# Recognition of a Trm112 family protein by a helical minibinder

A histidine supplied the only aromatic ring in the site studied here, on a Trm112 family protein from Pseudomonadota. The rest of the site consisted largely of loops rich in isoleucine, leucine, valine and proline, together with several acidic side chains.

Target sequence: MDTKHLDMIVCPVTKSPLQHLDSERLAQMNTAIDAGGVHNHAEQSVSESLGEALVTHDGRVIYPIVDGIPILLEEESIDWNQIVE

Starting minibinder, 65 residues: SRVKRLIKKFKRSLERYVKSGKISTKDPEYQYLKRAFDELEARPDPTAEELEPLAIRFRIFISAQ

The predicted pose of the binder on its target:
Amino acid sequence: MDTKHLDMIVCPVTKSPLQHLDSERLAQMNTAIDAGGVHNHAEQSVSESLGEALVTHDGRVIYPIVDGIPILLEEESIDWNQIVE
Amino acid sequence: SRVKRLIKKFKRSLERYVKSGKISTKDPEYQYLKRAFDELEARPDPTAEELEPLAIRFRIFISAQ
Repeated sequence: MDTKHLDMIVCPVTKSPLQHLDSERLAQMNTAIDAGGVHNHAEQSVSESLGEALVTHDGRVIYPIVDGIPILLEEESIDWNQIVE
Repeated sequence: SRVKRLIKKFKRSLERYVKSGKISTKDPEYQYLKRAFDELEARPDPTAEELEPLAIRFRIFISAQ
């Protein structure tokens, strides 16, 4: 994803600024996705590993980036607490 | 295609904001985004490069509501 746009976008739910999810946390998320325990806000199973993602600065709300496109939709968001707990 | 499935997701979200009353169908930016998503989806092979600027413009528009 082109990083020039991060200044202009915010989380659709919290209106908080967004940043790239770091590689360590992305790997943790992908491990959980591979195990089948991750659901988005619409309660749909997340079944594909993510190459990139955005996260709120508090680390809680995650949005997939698919083919360089940030999927900044509330229904597609992922709560980090699923990954850590 | 995967791009077309993504376009459908953005279109559903846009119409949800209309149904909830947060966006008017008379808003010129809504009309532009609706038309642009429809036209891109109708193409036989829309690309992610073509969708990305619309996705950003959509986010900016919704954030201003």

All structures and changes in binding described here were predicted by computation, and none was measured.

The binder met the target with its first and third helices. On helix 1, Leu6 and Phe10 covered a nonpolar stretch made of target Val66, Ile69, Ile71 and Leu73, while binder Arg2, Lys9 and Arg16 paired with target carboxylates. Helix 3 lay against the same loop and extended to target His5, Met8, Ile9 and Pro12. In each round, mutations were made in the best binder so far, the incumbent, and the variant was compared with it.

## 1. Arg2→Glu

Arg2→Glu scored far below the incumbent. From the start of helix 1, the arginine had formed salt bridges with target Glu48 and Asp67 and rested against target Val66. The variant could not be placed reliably on the target, so its contacts were unknown. Repulsion was a likely cause, since the mutation put a carboxylate where the binder faced acidic residues.

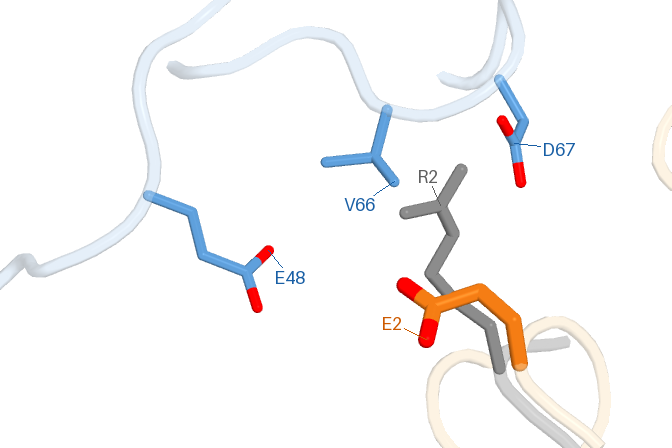
Arg2→Glu beside target Glu48, Val66 and Asp67, with the old side chain in gray, the new one in orange and target residues in blue. Only one of the repeated predictions is pictured each time, with dashes for its possible hydrogen bonds; the discussion ignores those that don't recur across predictions.

## 2. Arg2→Asn + Phe10→Tyr + Ser13→Ala

Arg2→Asn + Phe10→Tyr + Ser13→Ala was predicted to impair binding severely, and no trustworthy binding mode emerged. These helix 1 mutations removed the charge of Arg2, added a hydroxyl to the ring lying on target Ile69, Ile71 and Leu73, and trimmed a serine that had only grazed target Leu73 and Glu75. Lost ion pairs and a polar group in a nonpolar patch were both plausible costs, but their effects could not be separated.

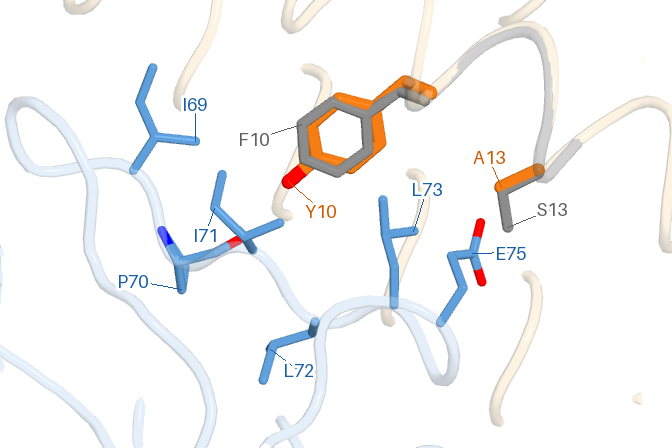
Phe10→Tyr and Ser13→Ala, superimposed on the earlier design's pose, with target Ile69 through Leu73 and Glu75.

## 3. Arg2→Asn + Ser13→Tyr

The pair Arg2→Asn + Ser13→Tyr scored below the incumbent. Binder Asn2 merely brushed target Val66 and Asp67, with none of the arginine's salt bridges. Binder Tyr13 reached further than serine, lying against target Leu73 and Glu75 and hydrogen bonding to the backbone of target Glu74. These additions apparently failed to make up for the lost ion pairs, although the tyrosine may have carried a cost of its own.

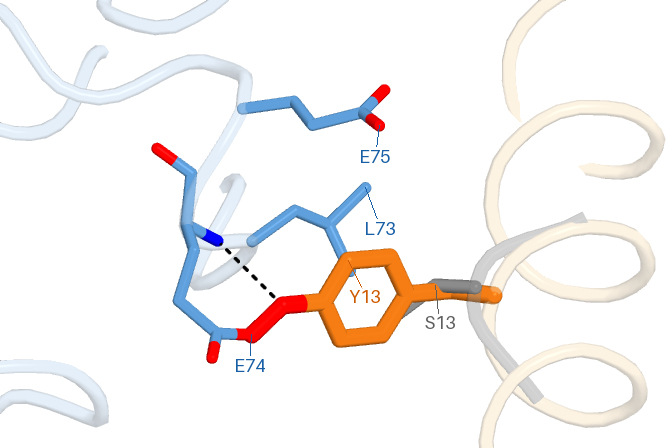
Ser13→Tyr with target Leu73, Glu74 and Glu75.

## 4. Arg2→Tyr + Ile60→Met

Predicted binding was impaired by Arg2→Tyr + Ile60→Met. The tyrosine kept contact with target Val66 and Asp67 and made a hydrogen bond to the latter, but the salt bridges were gone. On helix 3, methionine met target Met8 just as isoleucine had. The clearer change was thus at binder position 2, suggesting that a neutral hydrogen bond was a poor substitute for a positive charge.

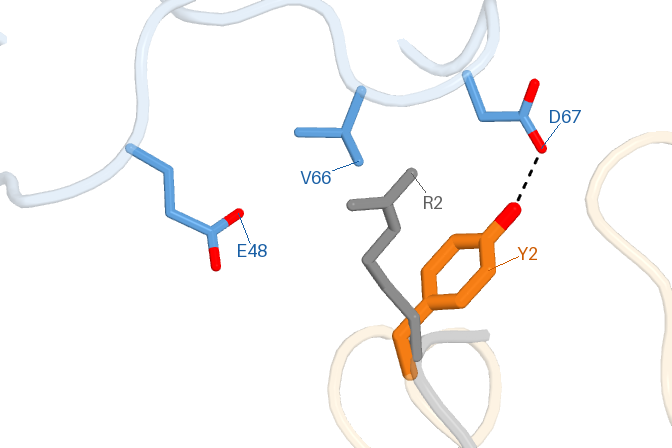
Arg2→Tyr near target Glu48, Val66 and Asp67.

## 5. Arg43→Met

Arg43→Met scored about level with the incumbent and was not retained. The position lay in a binder loop, where neither side chain made lasting contact with the target. A hydrogen bond appeared elsewhere, between binder Glu52 and target His5, without evident benefit.

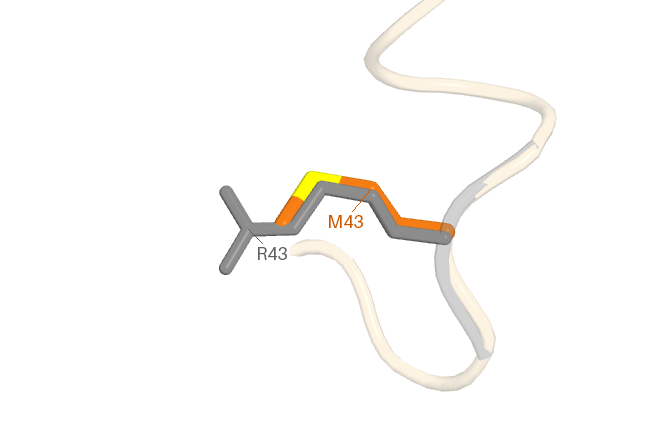
Arg43→Met, with no target residue near enough to be shown.

## 6. Phe10→Arg + Leu51→Asn

With Phe10→Arg + Leu51→Asn, the design fell far below the incumbent. Both original residues, one on helix 1 and one on helix 3, had touched target Ile69, and the phenylalanine had also covered target Ile71 and Leu73. The variant's position on the target was uncertain. Charged and amide groups are costly to strip of water, and these aliphatic side chains probably offered them little in return.

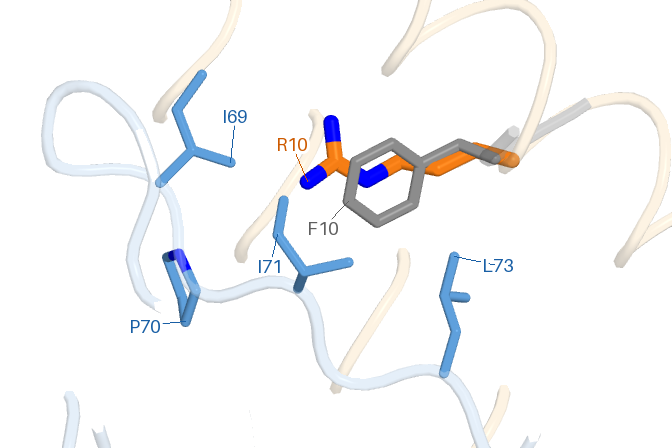
Phe10→Arg, overlaid on the earlier design's pose, with target Ile69, Pro70, Ile71 and Leu73.

## 7. Phe10→Tyr + Arg16→Phe

Phe10→Tyr + Arg16→Phe was predicted to impair binding greatly. No dependable complex was obtained, but phenylalanine could not have kept the salt bridge between binder Arg16 and target Glu75. Tyrosine at binder position 10 had now accompanied a large loss twice. That hinted at a patch intolerant of the hydroxyl, though the mutation was never made alone.

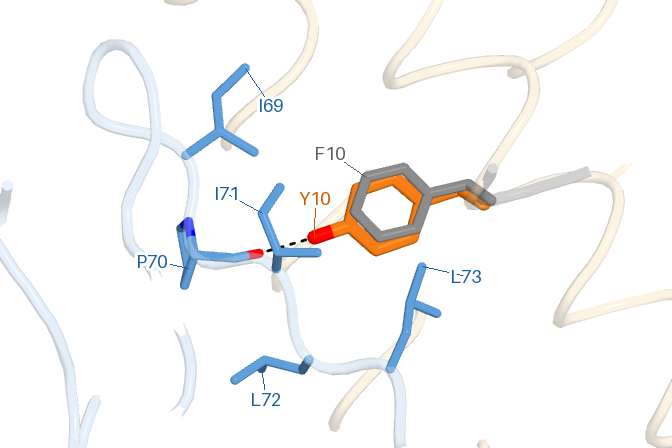
Phe10→Tyr beside the target loop from Ile69 to Leu73.

## 8. Arg16→Val

Arg16→Val scored below the incumbent, which was still the starting design. The arginine had reached from helix 1 to target Glu75, whereas valine found no persistent partner. The missing salt bridge was the simplest explanation, and the low helix propensity of valine may have added to it.

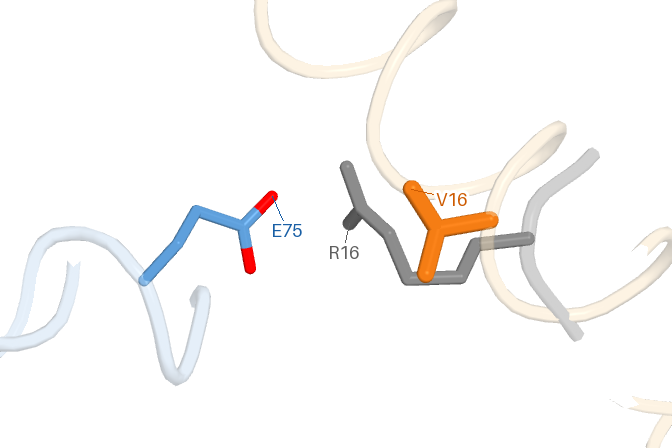
Arg16→Val with target Glu75.

## 9. Arg59→Leu

Arg59→Leu was predicted to improve binding, and the variant became the incumbent. On helix 3, the arginine had lain against target Ile9, Pro12 and Leu72 and hydrogen bonded to the Leu72 backbone. Leucine gave up that bond and nestled among target Ile9, Pro70 and Leu72. A shorter, uncharged side chain plausibly suited these nonpolar surroundings better.

Contacts also shifted elsewhere. Binder Ala48, Glu52 and Ser63 came against target Asp67, Ile69 and Ile9, respectively. Binder Arg2 lost its salt bridge to target Glu48, and binder Phe58 left target Leu73.

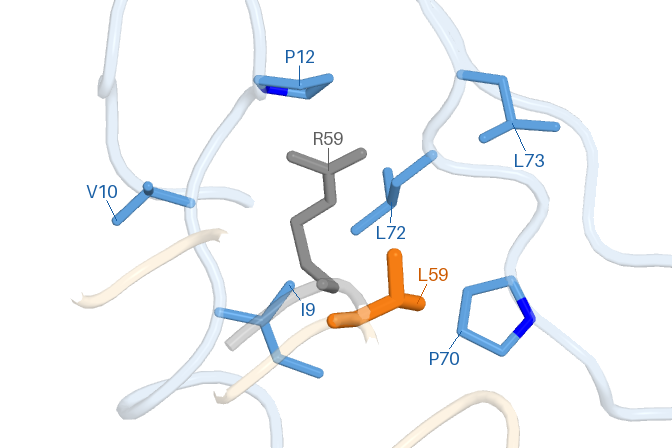
Arg59→Leu among target Ile9, Val10, Pro12, Pro70, Leu72 and Leu73.

## 10. Leu59→Met + Ser63→Tyr

Leu59→Met + Ser63→Tyr scored below the new incumbent. Methionine retained target Pro70 and Leu72 but lost Ile9. Near the end of helix 3, tyrosine preserved the serine's contact with target Ile9 and its hydrogen bond to the Val10 backbone. It also spread over target Val10, Pro12 and Leu72 and made a backbone hydrogen bond with target Lys15.

Binder Ser13 and Phe58 gained contact with target Leu73, while binder Ile60 parted from target Met8. With so much gained, the contacts did not readily explain the decline.

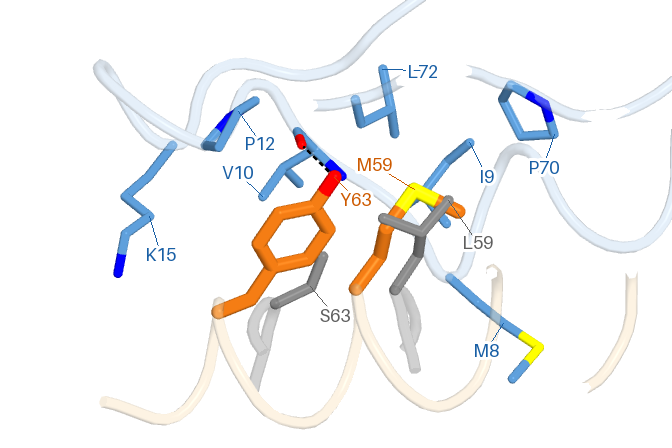
Ser63→Tyr and Leu59→Met with target Met8, Ile9, Val10, Pro12, Lys15, Pro70 and Leu72.

## 11. Leu54→Val + Leu59→Asn

Leu54→Val + Leu59→Asn scored above the incumbent, and both helix 3 mutations were carried forward. Binder position 54 had no stable contact with the target before or after. Binder Asn59 stayed against target Leu72 and traded the leucine's nonpolar contacts with target Ile9 and Pro70 for a hydrogen bond to the Pro70 backbone. Binder Phe58 returned to target Leu73.

Asparagine resembles leucine in length and branching, so it may have fitted the same space while satisfying a backbone carbonyl. An indirect contribution from the valine could not be excluded.

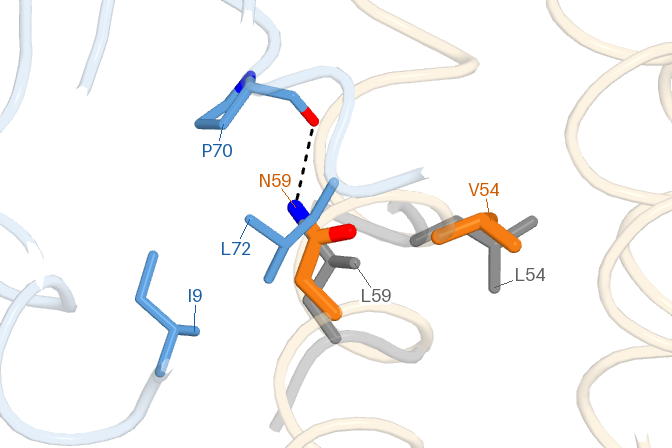
Leu59→Asn and Leu54→Val with target Ile9, Pro70 and Leu72.

## 12. Ala48→Val + Glu52→Asn + Ile62→Leu

The combination Ala48→Val + Glu52→Asn + Ile62→Leu was predicted to impair binding. Along helix 3, Val48 still touched target Asp67 and binder Asn52 still touched target Ile69. Binder Ile62 had only skimmed target Pro12 and Lys15, whereas the leucine made a backbone hydrogen bond with that lysine. Binder Ser13 also gained contact with target Leu73. Nothing in these contacts accounted for the loss.

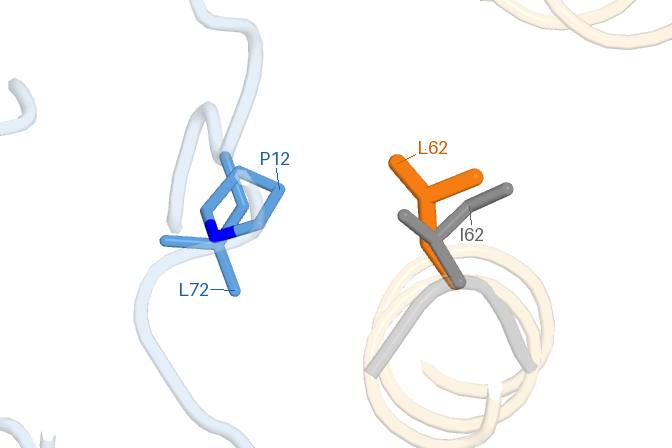
Ile62→Leu near target Pro12 and Leu72.

## 13. Lys11→Gln + Tyr32→Glu + Glu41→Asp

Lys11→Gln + Tyr32→Glu + Glu41→Asp left predicted binding essentially unchanged, and the incumbent stood. The first position lay on helix 1 and the others on helix 2, and none engaged the target steadily in either design. The binder became more negative at no apparent cost, which suggested that the placement of charges mattered more than their sum.

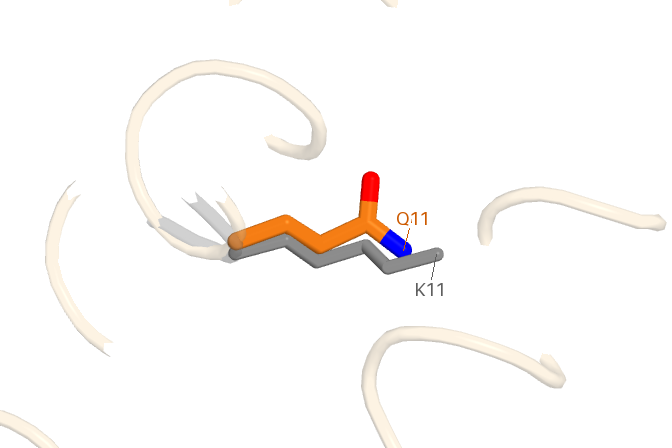
Lys11→Gln, with no target residue within drawing range.

## 14. Phe10→Gly

Phe10→Gly scored far below the incumbent. Where the ring had covered target Ile69, Ile71 and Leu73, glycine made only glancing contact with the latter two. Binder Leu6 and Ala48 picked up target Ile69, and binder Lys9 met target Leu73. Meanwhile, binder Ala48 lost target Asp67 and binder Glu52 lost target Ile69.

This single mutation isolated the importance of the phenylalanine. The cost probably came from lost nonpolar burial, perhaps compounded by the tendency of glycine to loosen a helix.

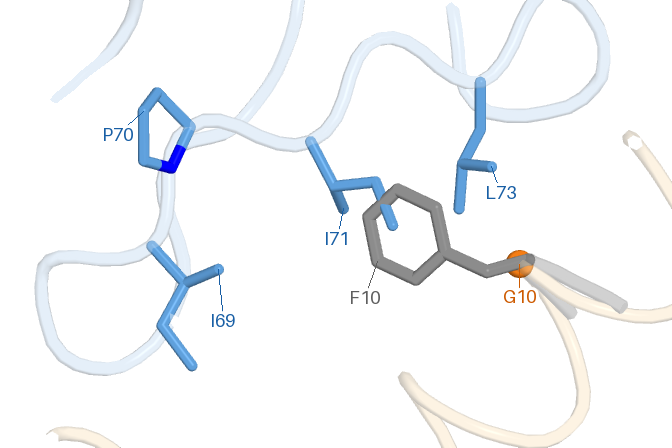
Phe10→Gly facing target Ile69, Pro70, Ile71 and Leu73.

## 15. Lys9→Asn + Ser13→Phe + Ile60→Phe

A large impairment of binding was predicted for Lys9→Asn + Ser13→Phe + Ile60→Phe. The lysine had lain along target Glu76 and formed a salt bridge with it, whereas asparagine offered only a hydrogen bond. Binder Phe13 reached target Pro12 and Leu73, and binder Phe60 extended beyond target Met8 to His5 and Ile9.

Binder Arg5 and Arg16 gained salt bridges with target Glu76 and Glu74, respectively, and binder Tyr17 bonded to the backbone of target Pro12. However, binder Phe10 lost target Ile69. The bulky rings may have shifted the binder out of its former seat, although the missing lysine charge could also have been responsible.

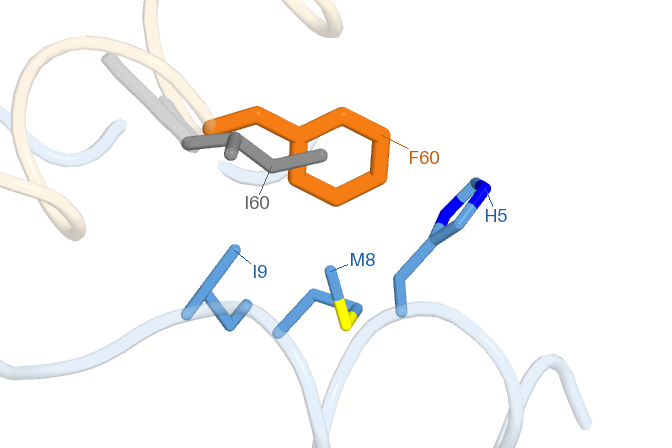
Ile60→Phe with target His5, Met8 and Ile9.

## 16. Ser13→Ala + Glu52→Leu + Ile56→Leu

Ser13→Ala + Glu52→Leu + Ile56→Leu scored above the incumbent and replaced it. Alanine settled against target Leu73, which the serine had scarcely reached. On helix 3, Leu52 presented a wholly nonpolar side chain to target Ile69 in place of a charged one. Binder Ile56 had by then rested only on target His5, while the leucine also reached target Pro70. Binder Ile60 gained contact with target His5 as well.

A closer nonpolar match, helped by the good helix propensity of alanine and leucine, was a reasonable explanation, but no single mutation could be credited.

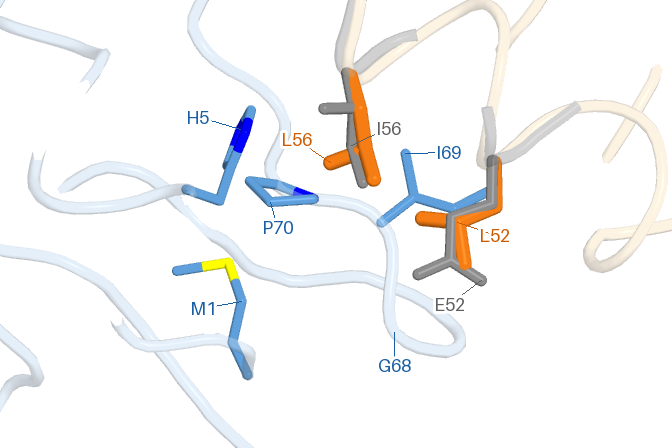
Glu52→Leu and Ile56→Leu with target Met1, His5, Gly68, Ile69 and Pro70.

## The resulting design

The best design overall came from round 16: SRVKRLIKKFKRALERYVKSGKISTKDPEYQYLKRAFDELEARPDPTAEELLPVALRFNIFISAQ

It carried Ser13→Ala + Glu52→Leu + Leu54→Val + Ile56→Leu + Arg59→Asn and scored far above the starting design. Its interface was predicted with confidence and again included the salt bridge between binder Arg2 and target Glu48.

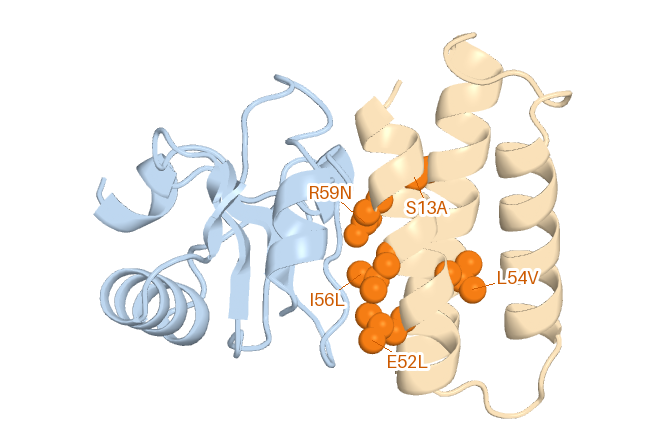
The whole final complex, with the target in pale blue, the binder in pale orange and the side chains that differ from the start as orange spheres.

## What the target wanted from a binder

On helix 1, the predictions favored phenylalanine at position 10 over target Ile69, Ile71 and Leu73, with binder Leu6 alongside on target Val66 and Ile71. Around this center they favored long, positive side chains: binder Arg2 for target Glu48 and Asp67, binder Arg16 for target Glu75 and, on less direct evidence, binder Lys9 for target Glu76. A small alanine sufficed at binder position 13.

On helix 3, the favored design placed leucines at position 52, against target Ile69, and position 56, against target His5 and Pro70. It kept binder Ile60 on target His5 and Met8, and binder Ser63 bonded to the backbone of target Val10. At binder position 59, the predictions preferred a compact, neutral side chain, and the best design used asparagine to reach the backbone of target Pro70.

The predictions disfavored removing the ring of binder Phe10, reversing the charge of Arg2 and replacing Arg16 with valine. They also went against combinations that neutralized binder position 2, made position 10 more polar, or put large aromatic groups at positions 13, 60 or 63. Mutations away from the interface made little difference when tried by themselves, and added contacts alone were no assurance of better predicted binding.